# A nanobody against a helix-turn-helix transcriptional regulator

The surface covered by this nanobody had three adjoining parts: a helical patch, a stretch of β-strands, and a proline-containing loop linking those strands. It belonged to a helix-turn-helix transcriptional regulator from Bacteroidota.

Target sequence: MLTKGGCPKSALSIKDALEVLEGRWKLLILFALSSGKKRFGQLAREVPGITDKTLSKELKNLEANKLITRRVLDTFPPTVEYAITEHGMSLEKVMEELHFWGLAHRSLIIGTPVNAE

Starting nanobody (VHH): EVQLLESGGGEVQPGGSLRLSCAASGFTFSDSIMSWYRQAPGKQREWVSVIMPSGKTRYAESVKGRFTISRDNAKNTLYLQMSSLRAEDTAVYYCAKYAFDDWDRLIDYWGQGTLVTVKP

The predicted pose of the binder on its target:
Amino acid sequence: MLTKGGCPKSALSIKDALEVLEGRWKLLILFALSSGKKRFGQLAREVPGITDKTLSKELKNLEANKLITRRVLDTFPPTVEYAITEHGMSLEKVMEELHFWGLAHRSLIIGTPVNAE
Amino acid sequence: EVQLLESGGGEVQPGGSLRLSCAASGFTFSDSIMSWYRQAPGKQREWVSVIMPSGKTRYAESVKGRFTISRDNAKNTLYLQMSSLRAEDTAVYYCAKYAFDDWDRLIDYWGQGTLVTVKP
Repeated sequence: MLTKGGCPKSALSIKDALEVLEGRWKLLILFALSSGKKRFGQLAREVPGITDKTLSKELKNLEANKLITRRVLDTFPPTVEYAITEHGMSLEKVMEELHFWGLAHRSLIIGTPVNAE
Repeated sequence: EVQLLESGGGEVQPGGSLRLSCAASGFTFSDSIMSWYRQAPGKQREWVSVIMPSGKTRYAESVKGRFTISRDNAKNTLYLQMSSLRAEDTAVYYCAKYAFDDWDRLIDYWGQGTLVTVKP
């Protein structure tokens, strides 16, 4: 819960969260990984419209923020898998709250309720 | 630039032994997945063995128990110890390095090969 007047330390933690959540691709990648481990090609297919270059960049950022892991599997031929972390899964509640806030915001701006589903 | 240089090939009698070496440069050898392949005359290139950065190894069934892959990270050198050699082991042997591109697609780099001939 944010306090009235804001605390400088609260602003810093919110800034850190926003840097993780900026852009639309990070959340879509995390949603794709919430259903299980995926390879790069699977993610590229499951996140419509993302380019390979953008997907690669976003995956590196998500790994750096400890929201996913990248593992080179001991298989033949060797393969790479991405998996969401427990920390990444904790964003599910944040995304739910953002979803409902976004619906309310849209309703206010356009004056018509939007279906929550 | 990735460079792989095989050596140690030659002629050997059935039942004999050879050790192949692959001198590597242009990359961090200790972090690399390294492999041996071979190509017999008139046949497709086939996988022989692989060694992971962890030291874990795997072998094609045709060579299991007779060939041993190893690496010396201090010397940036991959080895293949071959024993109990048979005529069907006659081939050009290639050192290979696996890498992943920015899209995690497997790519490989190859040496020029070293010829092993097991005389009938």

Residues are numbered sequentially along each chain, not by an antibody scheme. Every structure, and every gain, loss or lack of change, was estimated by computation rather than measured.

At the start, the nanobody's CDR3 reached the helical patch through Asp102 and Trp103, and the strands through Phe100 and Asp104. In the target loop, Pro78 was surrounded by the binder's Ile33, Tyr98, Phe100 and Leu106, while Phe76 met framework Trp47 and Asp74 faced CDR2. Each candidate was made from, and compared with, the best design so far, called the parent.

## The target loop between CDR2 and CDR3

The first candidate carried M52F in CDR2, and its predicted binding was stronger. Met52 had rested against the target's Asp74, and the phenylalanine kept that contact while also reaching Thr75. A flat, rigid ring probably covered this stretch of loop more fully than a flexible methionine. This candidate became the parent.

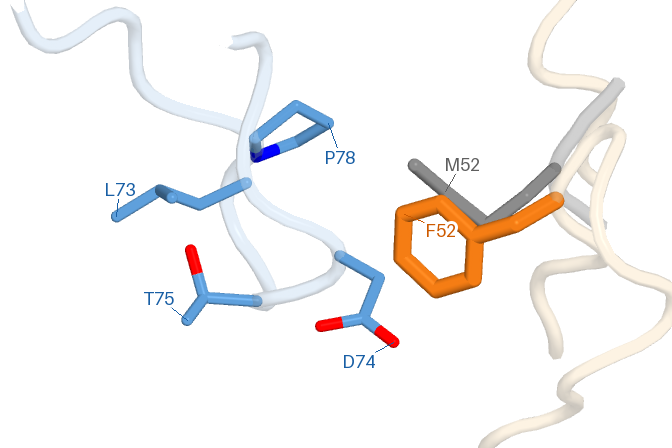
M52F beside target Leu73, Asp74, Thr75 and Pro78, with the old side chain in gray, the new one in orange and target residues in blue. In every panel, a dashed line is a polar contact in that particular model; the text goes by what most predictions agree on, which may be fewer bonds.

L106W, in CDR3, made predicted binding much weaker. Leu106 had lain against the target's Pro78, but with tryptophan the nanobody could not be placed reliably, leaving no new contacts to read. The large indole may have been too bulky for the space. Leucine stayed.

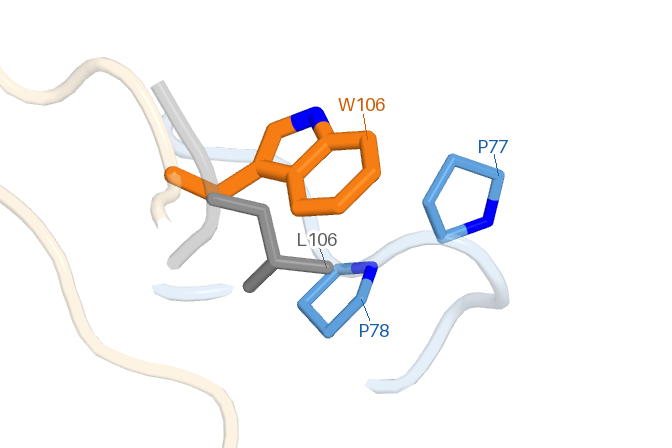
L106W next to target Pro77 and Pro78.

F52N in CDR2 and F100L in CDR3 came together, and predicted binding was far weaker. In the parent, Phe52 had covered target Asp74 and Thr75, while Phe100 had spanned Val72, Pro78, Thr79 and Val80. The candidate gave no trustworthy complex and was dropped. Both mutations removed an aromatic ring, so the loss could not be assigned to either alone.

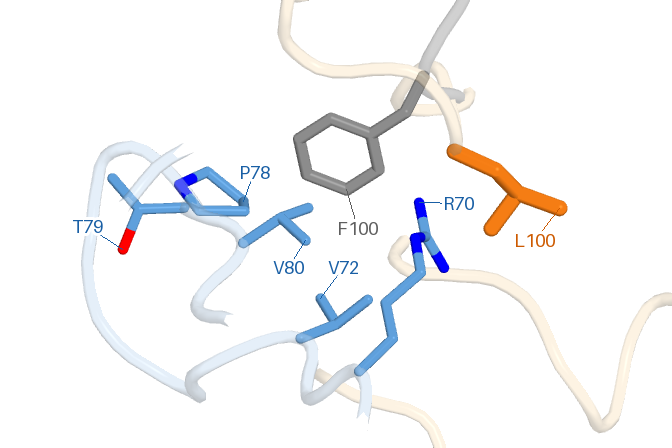
F100L overlaid on the parent's pose, among target Arg70, Val72, Pro78, Thr79 and Val80.

With L106G, predicted binding weakened sharply. Glycine removed the side chain that had met the target's Pro78, and no dependable binding arrangement emerged. Glycine also frees the backbone, so CDR3 may have lost some of its shape. Taken with the tryptophan result, this suggested that position 106 suited a side chain of intermediate size.

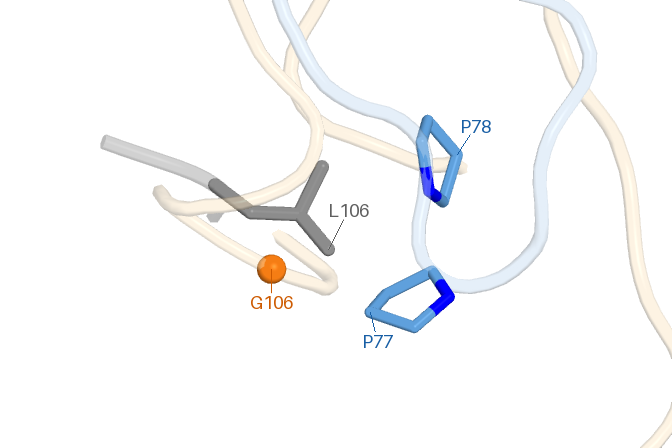
L106G superimposed on the parent's pose, near target Pro77 and Pro78.

## The helical patch and the two sides of the loop

W103Y, in the part of CDR3 facing the helices, gave stronger predicted binding. In the parent, Trp103 had touched target Phe40 and Asp52, whereas tyrosine also reached Lys53 and Ser56. A smaller ring with a polar hydroxyl may have suited this mixed aromatic and polar surface. Tryptophan had reached the same residues in the starting design, however, so reach alone was an incomplete explanation. Tyr103 was carried forward with Phe52.

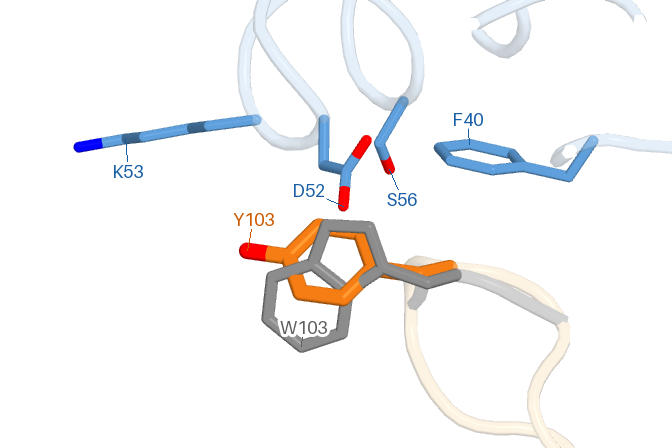
W103Y against target Phe40, Asp52, Lys53 and Ser56.

L106W was tried again on this new parent, and predicted binding was weaker. Where leucine had met only the target's Pro78, tryptophan lay against Pro77 as well, but the binder's Phe100 lost its contact with target Thr79. The larger ring seemed to gain surface at a neighbour's expense, and it was not kept.

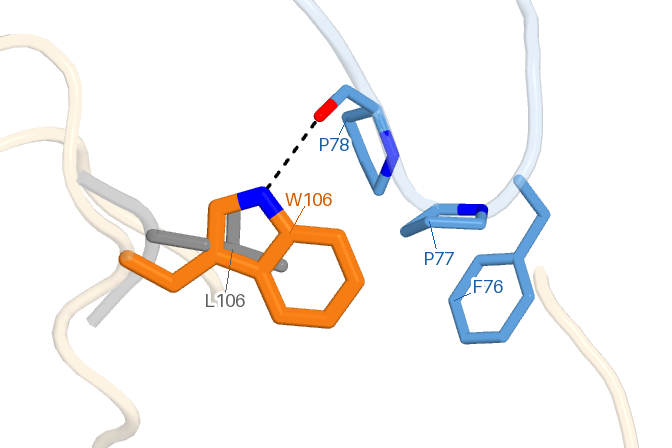
L106W alongside target Phe76, Pro77 and Pro78.

F52E left predicted binding much weaker. The phenylalanine had covered target Asp74 and Thr75, while the glutamate candidate had no credible position on the target. Losing the ring and bringing a negative charge close to an aspartate were both plausible causes. Phe52 remained.

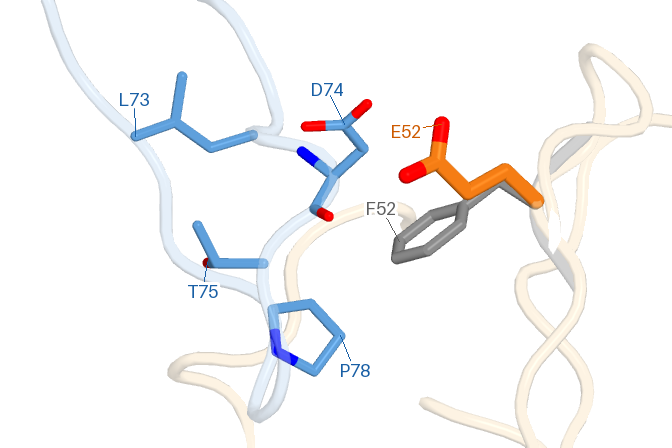
F52E laid onto the parent's pose, with target Leu73, Asp74, Thr75 and Pro78.

The next candidate combined V50K in CDR2 with D102L in CDR3, and was predicted to bind far more weakly. Val50 had touched the target's Phe76, and Asp102 had formed a backbone hydrogen bond to target Ser56 and a salt bridge with Lys60. No reliable complex was obtained. One mutation put a charge at a nonpolar contact and the other removed a charge from an ion pair, so either could have been responsible. Neither was kept.

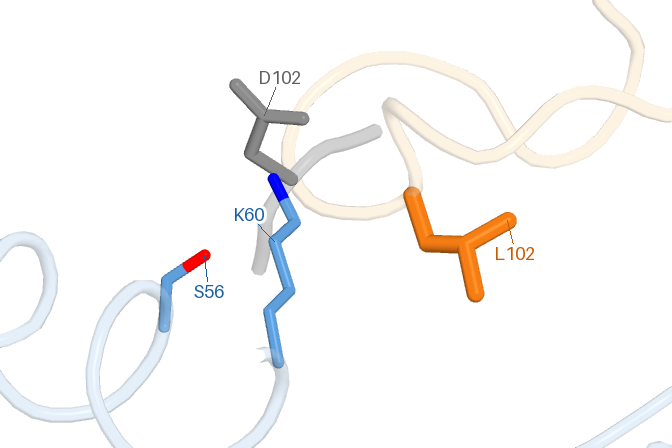
D102L overlaid on the parent's pose, beside target Ser56 and Lys60.

## The strands and the target's Phe76

Predicted binding was far weaker after F100D. Phe100 had lain across target Val72, Pro78, Thr79 and Val80, a largely nonpolar surface where the strands met the loop. The aspartate candidate could not be positioned with confidence and was discarded. A short, charged side chain would probably cover little of that surface, and would shed water without gaining much in return.

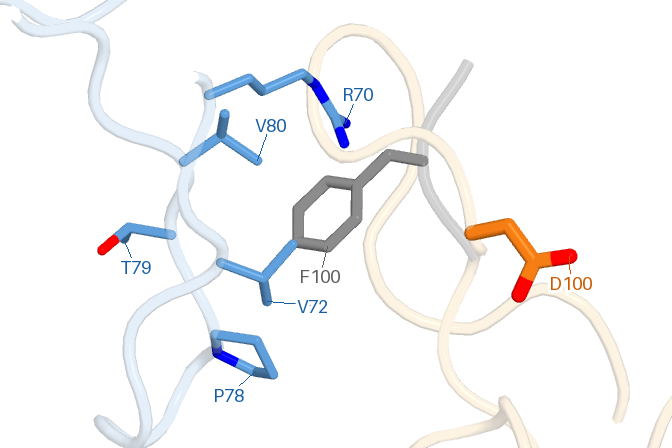
F100D superimposed on the parent's pose, among target Arg70, Val72, Pro78, Thr79 and Val80.

Pairing F100L with D108Y, both in CDR3, produced much weaker predicted binding. Leu100 held on to the target's Val80 but lost Val72, Pro78 and Thr79. Asp108 had made no consistent contact, and Tyr108 only grazed target Pro77. The shrunken footprint at position 100 looked the likelier cause, although this candidate alone could not separate the mutations. The parent was retained.

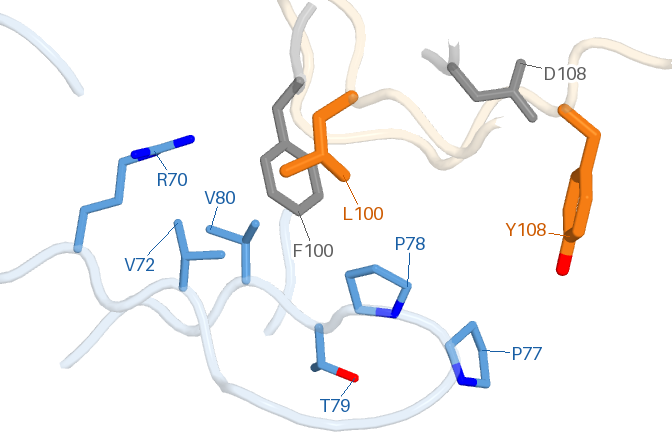
F100L and D108Y with target Arg70, Val72, Pro77, Pro78, Thr79 and Val80.

V50P left predicted binding about the same. Proline touched the target's Phe76, as valine had. Both are compact and nonpolar, which may have been enough here despite proline's constraint on the backbone. With no clear gain, Val50 stayed.

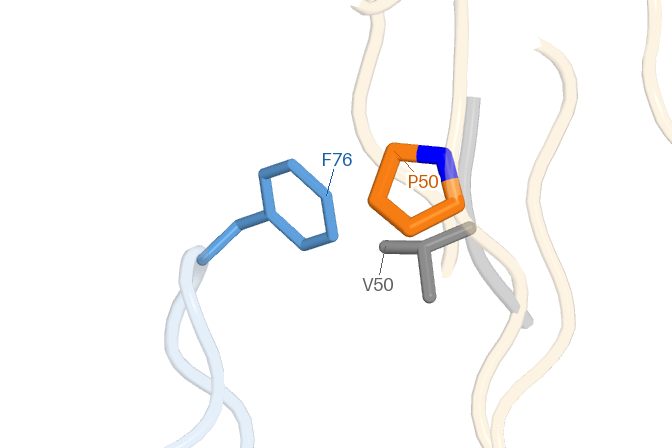
V50P next to target Phe76.

## The rim: binder positions 56 and 108

K56R in CDR2 and D108Y in CDR3 together strengthened predicted binding. The contacts did not explain why. Lys56 had formed a salt bridge with target Asp74, which Arg56 merely brushed, and neither residue at position 108 touched the target consistently. The binder's Leu106 also loosened its hold on target Pro78. Both mutations passed into the new parent.

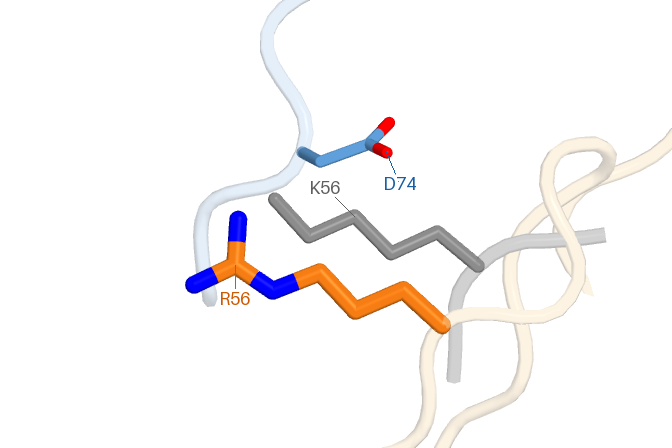
K56R beside target Asp74.

R56K reversed one of that pair, and predicted binding was essentially unchanged. Lysine sat against the target's Asp74, where arginine had made only glancing contact. Either long, positive side chain therefore seemed acceptable beside this aspartate, and arginine was unlikely to account for the preceding gain. The parent kept Arg56.

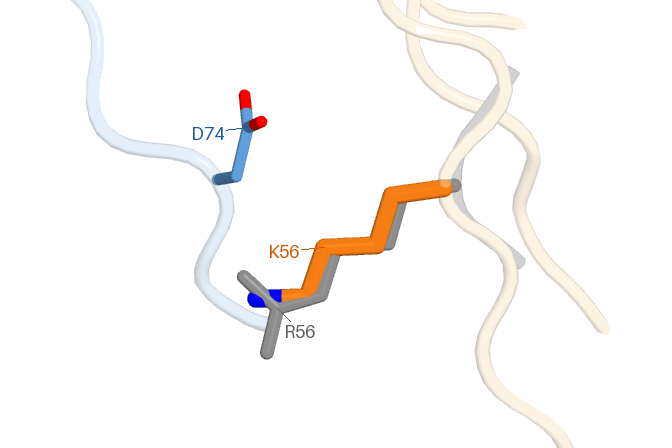
R56K beside target Asp74.

The other reversal, Y108D, made predicted binding weaker. Neither side chain had a lasting contact with the target, although the binder's Leu106 settled back against target Pro78. Together, the reversals pointed to Tyr108 as the useful member of the pair, and it stayed. It may have acted indirectly, through the shape or charge of CDR3. This also strengthened the suspicion that F100L had caused the loss when paired with D108Y.

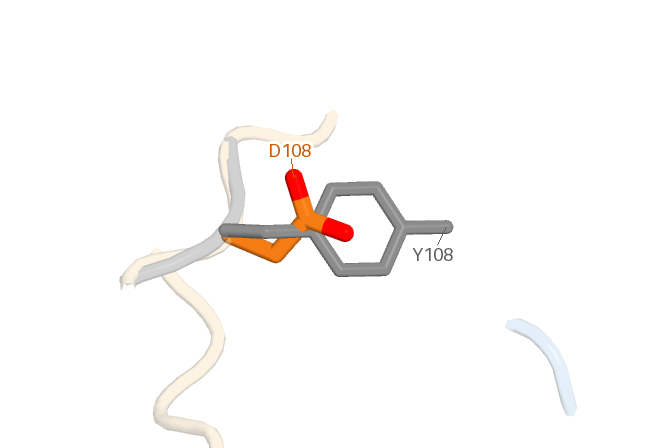
Y108D, with no target residue close enough to be drawn.

## Around the target's Pro78

The F100I candidate was predicted to bind much more weakly. Isoleucine kept target Val72 and Val80 but gave up Pro78 and Thr79. In CDR2, Ser54 lost its hydrogen bond to target Asp74, while Arg56 gained a salt bridge to it, and the binder's Leu106 regained Pro78. Being hydrophobic was apparently not enough at position 100, since a branched side chain did not span what the ring had. Phenylalanine stayed.

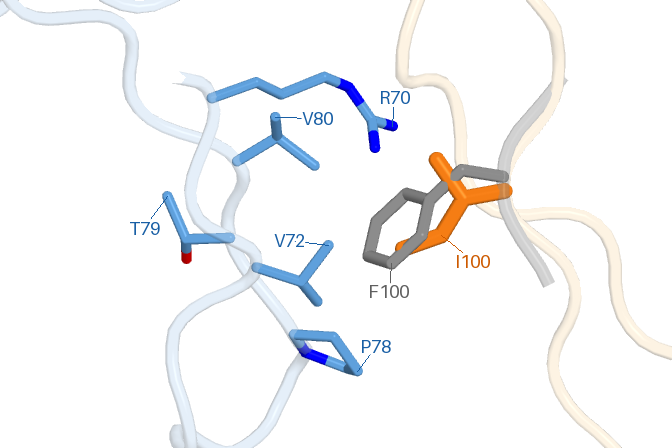
F100I among target Arg70, Val72, Pro78, Thr79 and Val80.

In CDR1, I33L greatly weakened predicted binding. Leucine preserved isoleucine's contact with target Pro78 and added Phe76. The binder's Arg56 also gained a salt bridge with target Asp74, and Leu106 returned to Pro78. These extra contacts offered no explanation for the loss, although isoleucine's branch near the backbone may have mattered to the fit. Ile33 was retained.

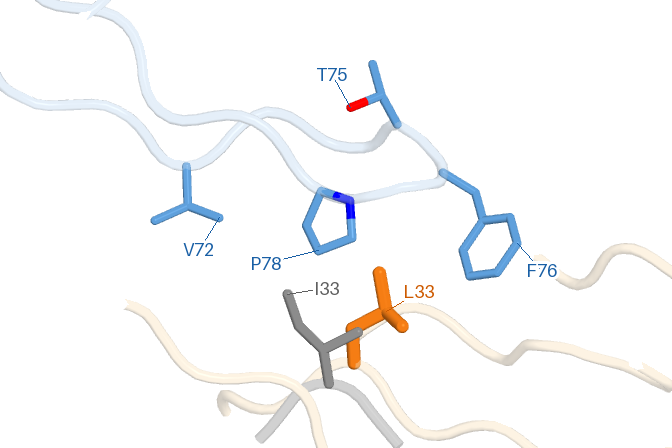
I33L near target Val72, Thr75, Phe76 and Pro78.

With L106F, predicted binding became far weaker. In this parent, Leu106 had only skimmed target Pro77 and Pro78, and phenylalanine settled against Pro77 alone. Since glycine and both aromatic replacements had fared poorly, leucine's value may have lain in how it fitted within CDR3 as much as in touching the target. It remained in place.

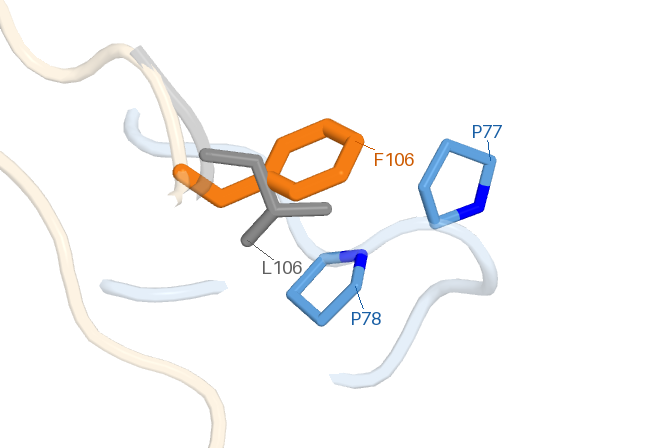
L106F next to target Pro77 and Pro78.

F100M also weakened predicted binding by a large margin. Methionine retained target Pro78 and Val80 but lost Val72 and Thr79. Target Asp74 again lost its hydrogen bond from the binder's Ser54 and gained a salt bridge with Arg56. Like leucine and isoleucine, methionine seemed to cover only part of the ring's footprint, and it was not adopted.

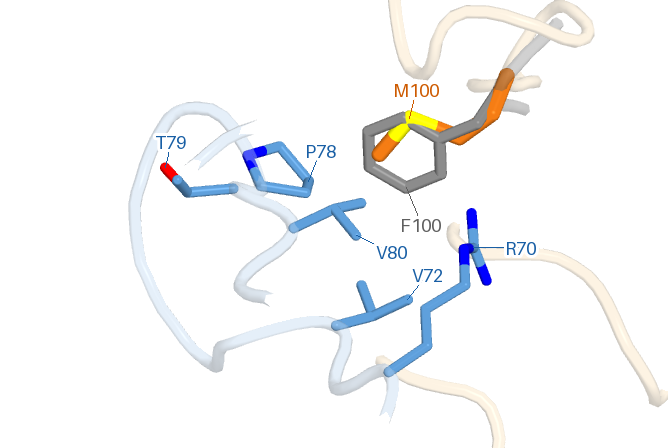
F100M among target Arg70, Val72, Pro78, Thr79 and Val80.

I33Y and F52R were introduced together, giving much weaker predicted binding. Tyr33 kept the contact with target Pro78, lay against Asp74, and made hydrogen bonds to Asp74 and the backbone of Leu73 and Thr75. Arg52 touched Asp74 but lost phenylalanine's contact with Thr75, while the binder's Leu106 regained Pro78. New hydrogen bonds replace ones made with water, so they may have offered little to offset a poorer fit. Neither mutation was tested alone, and neither was kept.

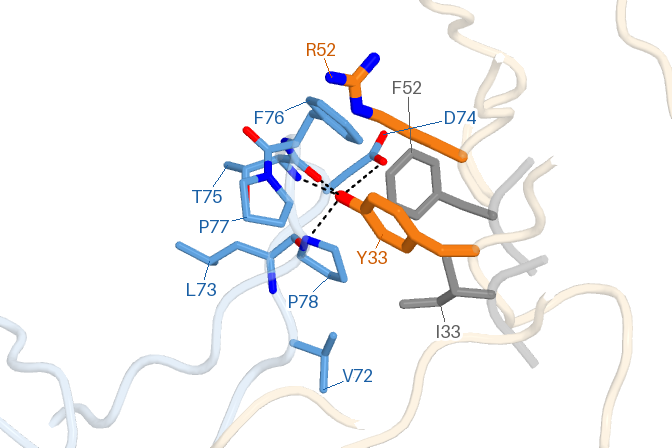
I33Y and F52R along the target segment from Val72 to Pro78.

## The whole interface

The best design overall carried M52F, K56R, W103Y and D108Y. Its predicted binding was far stronger than that of the start, and its interface was modelled with moderate confidence.

Final nanobody: EVQLLESGGGEVQPGGSLRLSCAASGFTFSDSIMSWYRQAPGKQREWVSVIFPSGRTRYAESVKGRFTISRDNAKNTLYLQMSSLRAEDTAVYYCAKYAFDDYDRLIYYWGQGTLVTVKP

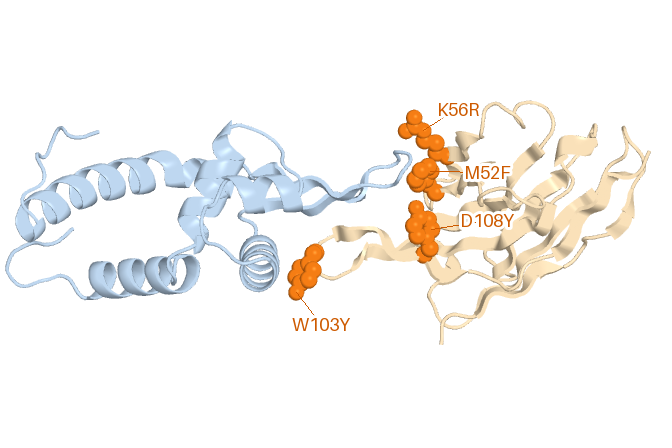
The final complex, with the target in pale blue, the binder in pale orange and the side chains that differ from the start as orange spheres.

The predictions favored closely fitted nonpolar side chains over the target's strands and loop. The clearest case was the binder's Phe100, whose ring spanned target Val72, Pro78, Thr79 and Val80. Around the target's Phe76 and Pro78, the binder placed Ile33, which even leucine could not replace, and the aromatic Trp47 and Tyr98, which were never varied. Over target Asp74 and Thr75, phenylalanine was preferred at position 52, with the binder's Ser54 and Arg58 hydrogen bonding to Asp74 and its backbone, respectively.

At the helical patch, the predictions favored tyrosine over tryptophan at binder position 103. Its acidic neighbours, Asp102 and Asp104, paired with target Lys60 and Arg70, and Asp104 also hydrogen bonded to Tyr82, though neither aspartate's contribution was isolated. At the binder's rim, Leu106 and Tyr108 were preferred despite little direct contact. Position 56 accepted lysine or arginine, and position 50 valine or proline.

The changes to avoid, by these predictions, were an aliphatic or acidic residue at binder position 100, a negative charge at 52 or 108, and glycine or a bulky ring at 106. Extra contacts alone were a poor guide, and the favored designs all preserved Ile33 and Phe100 against the target's Pro78.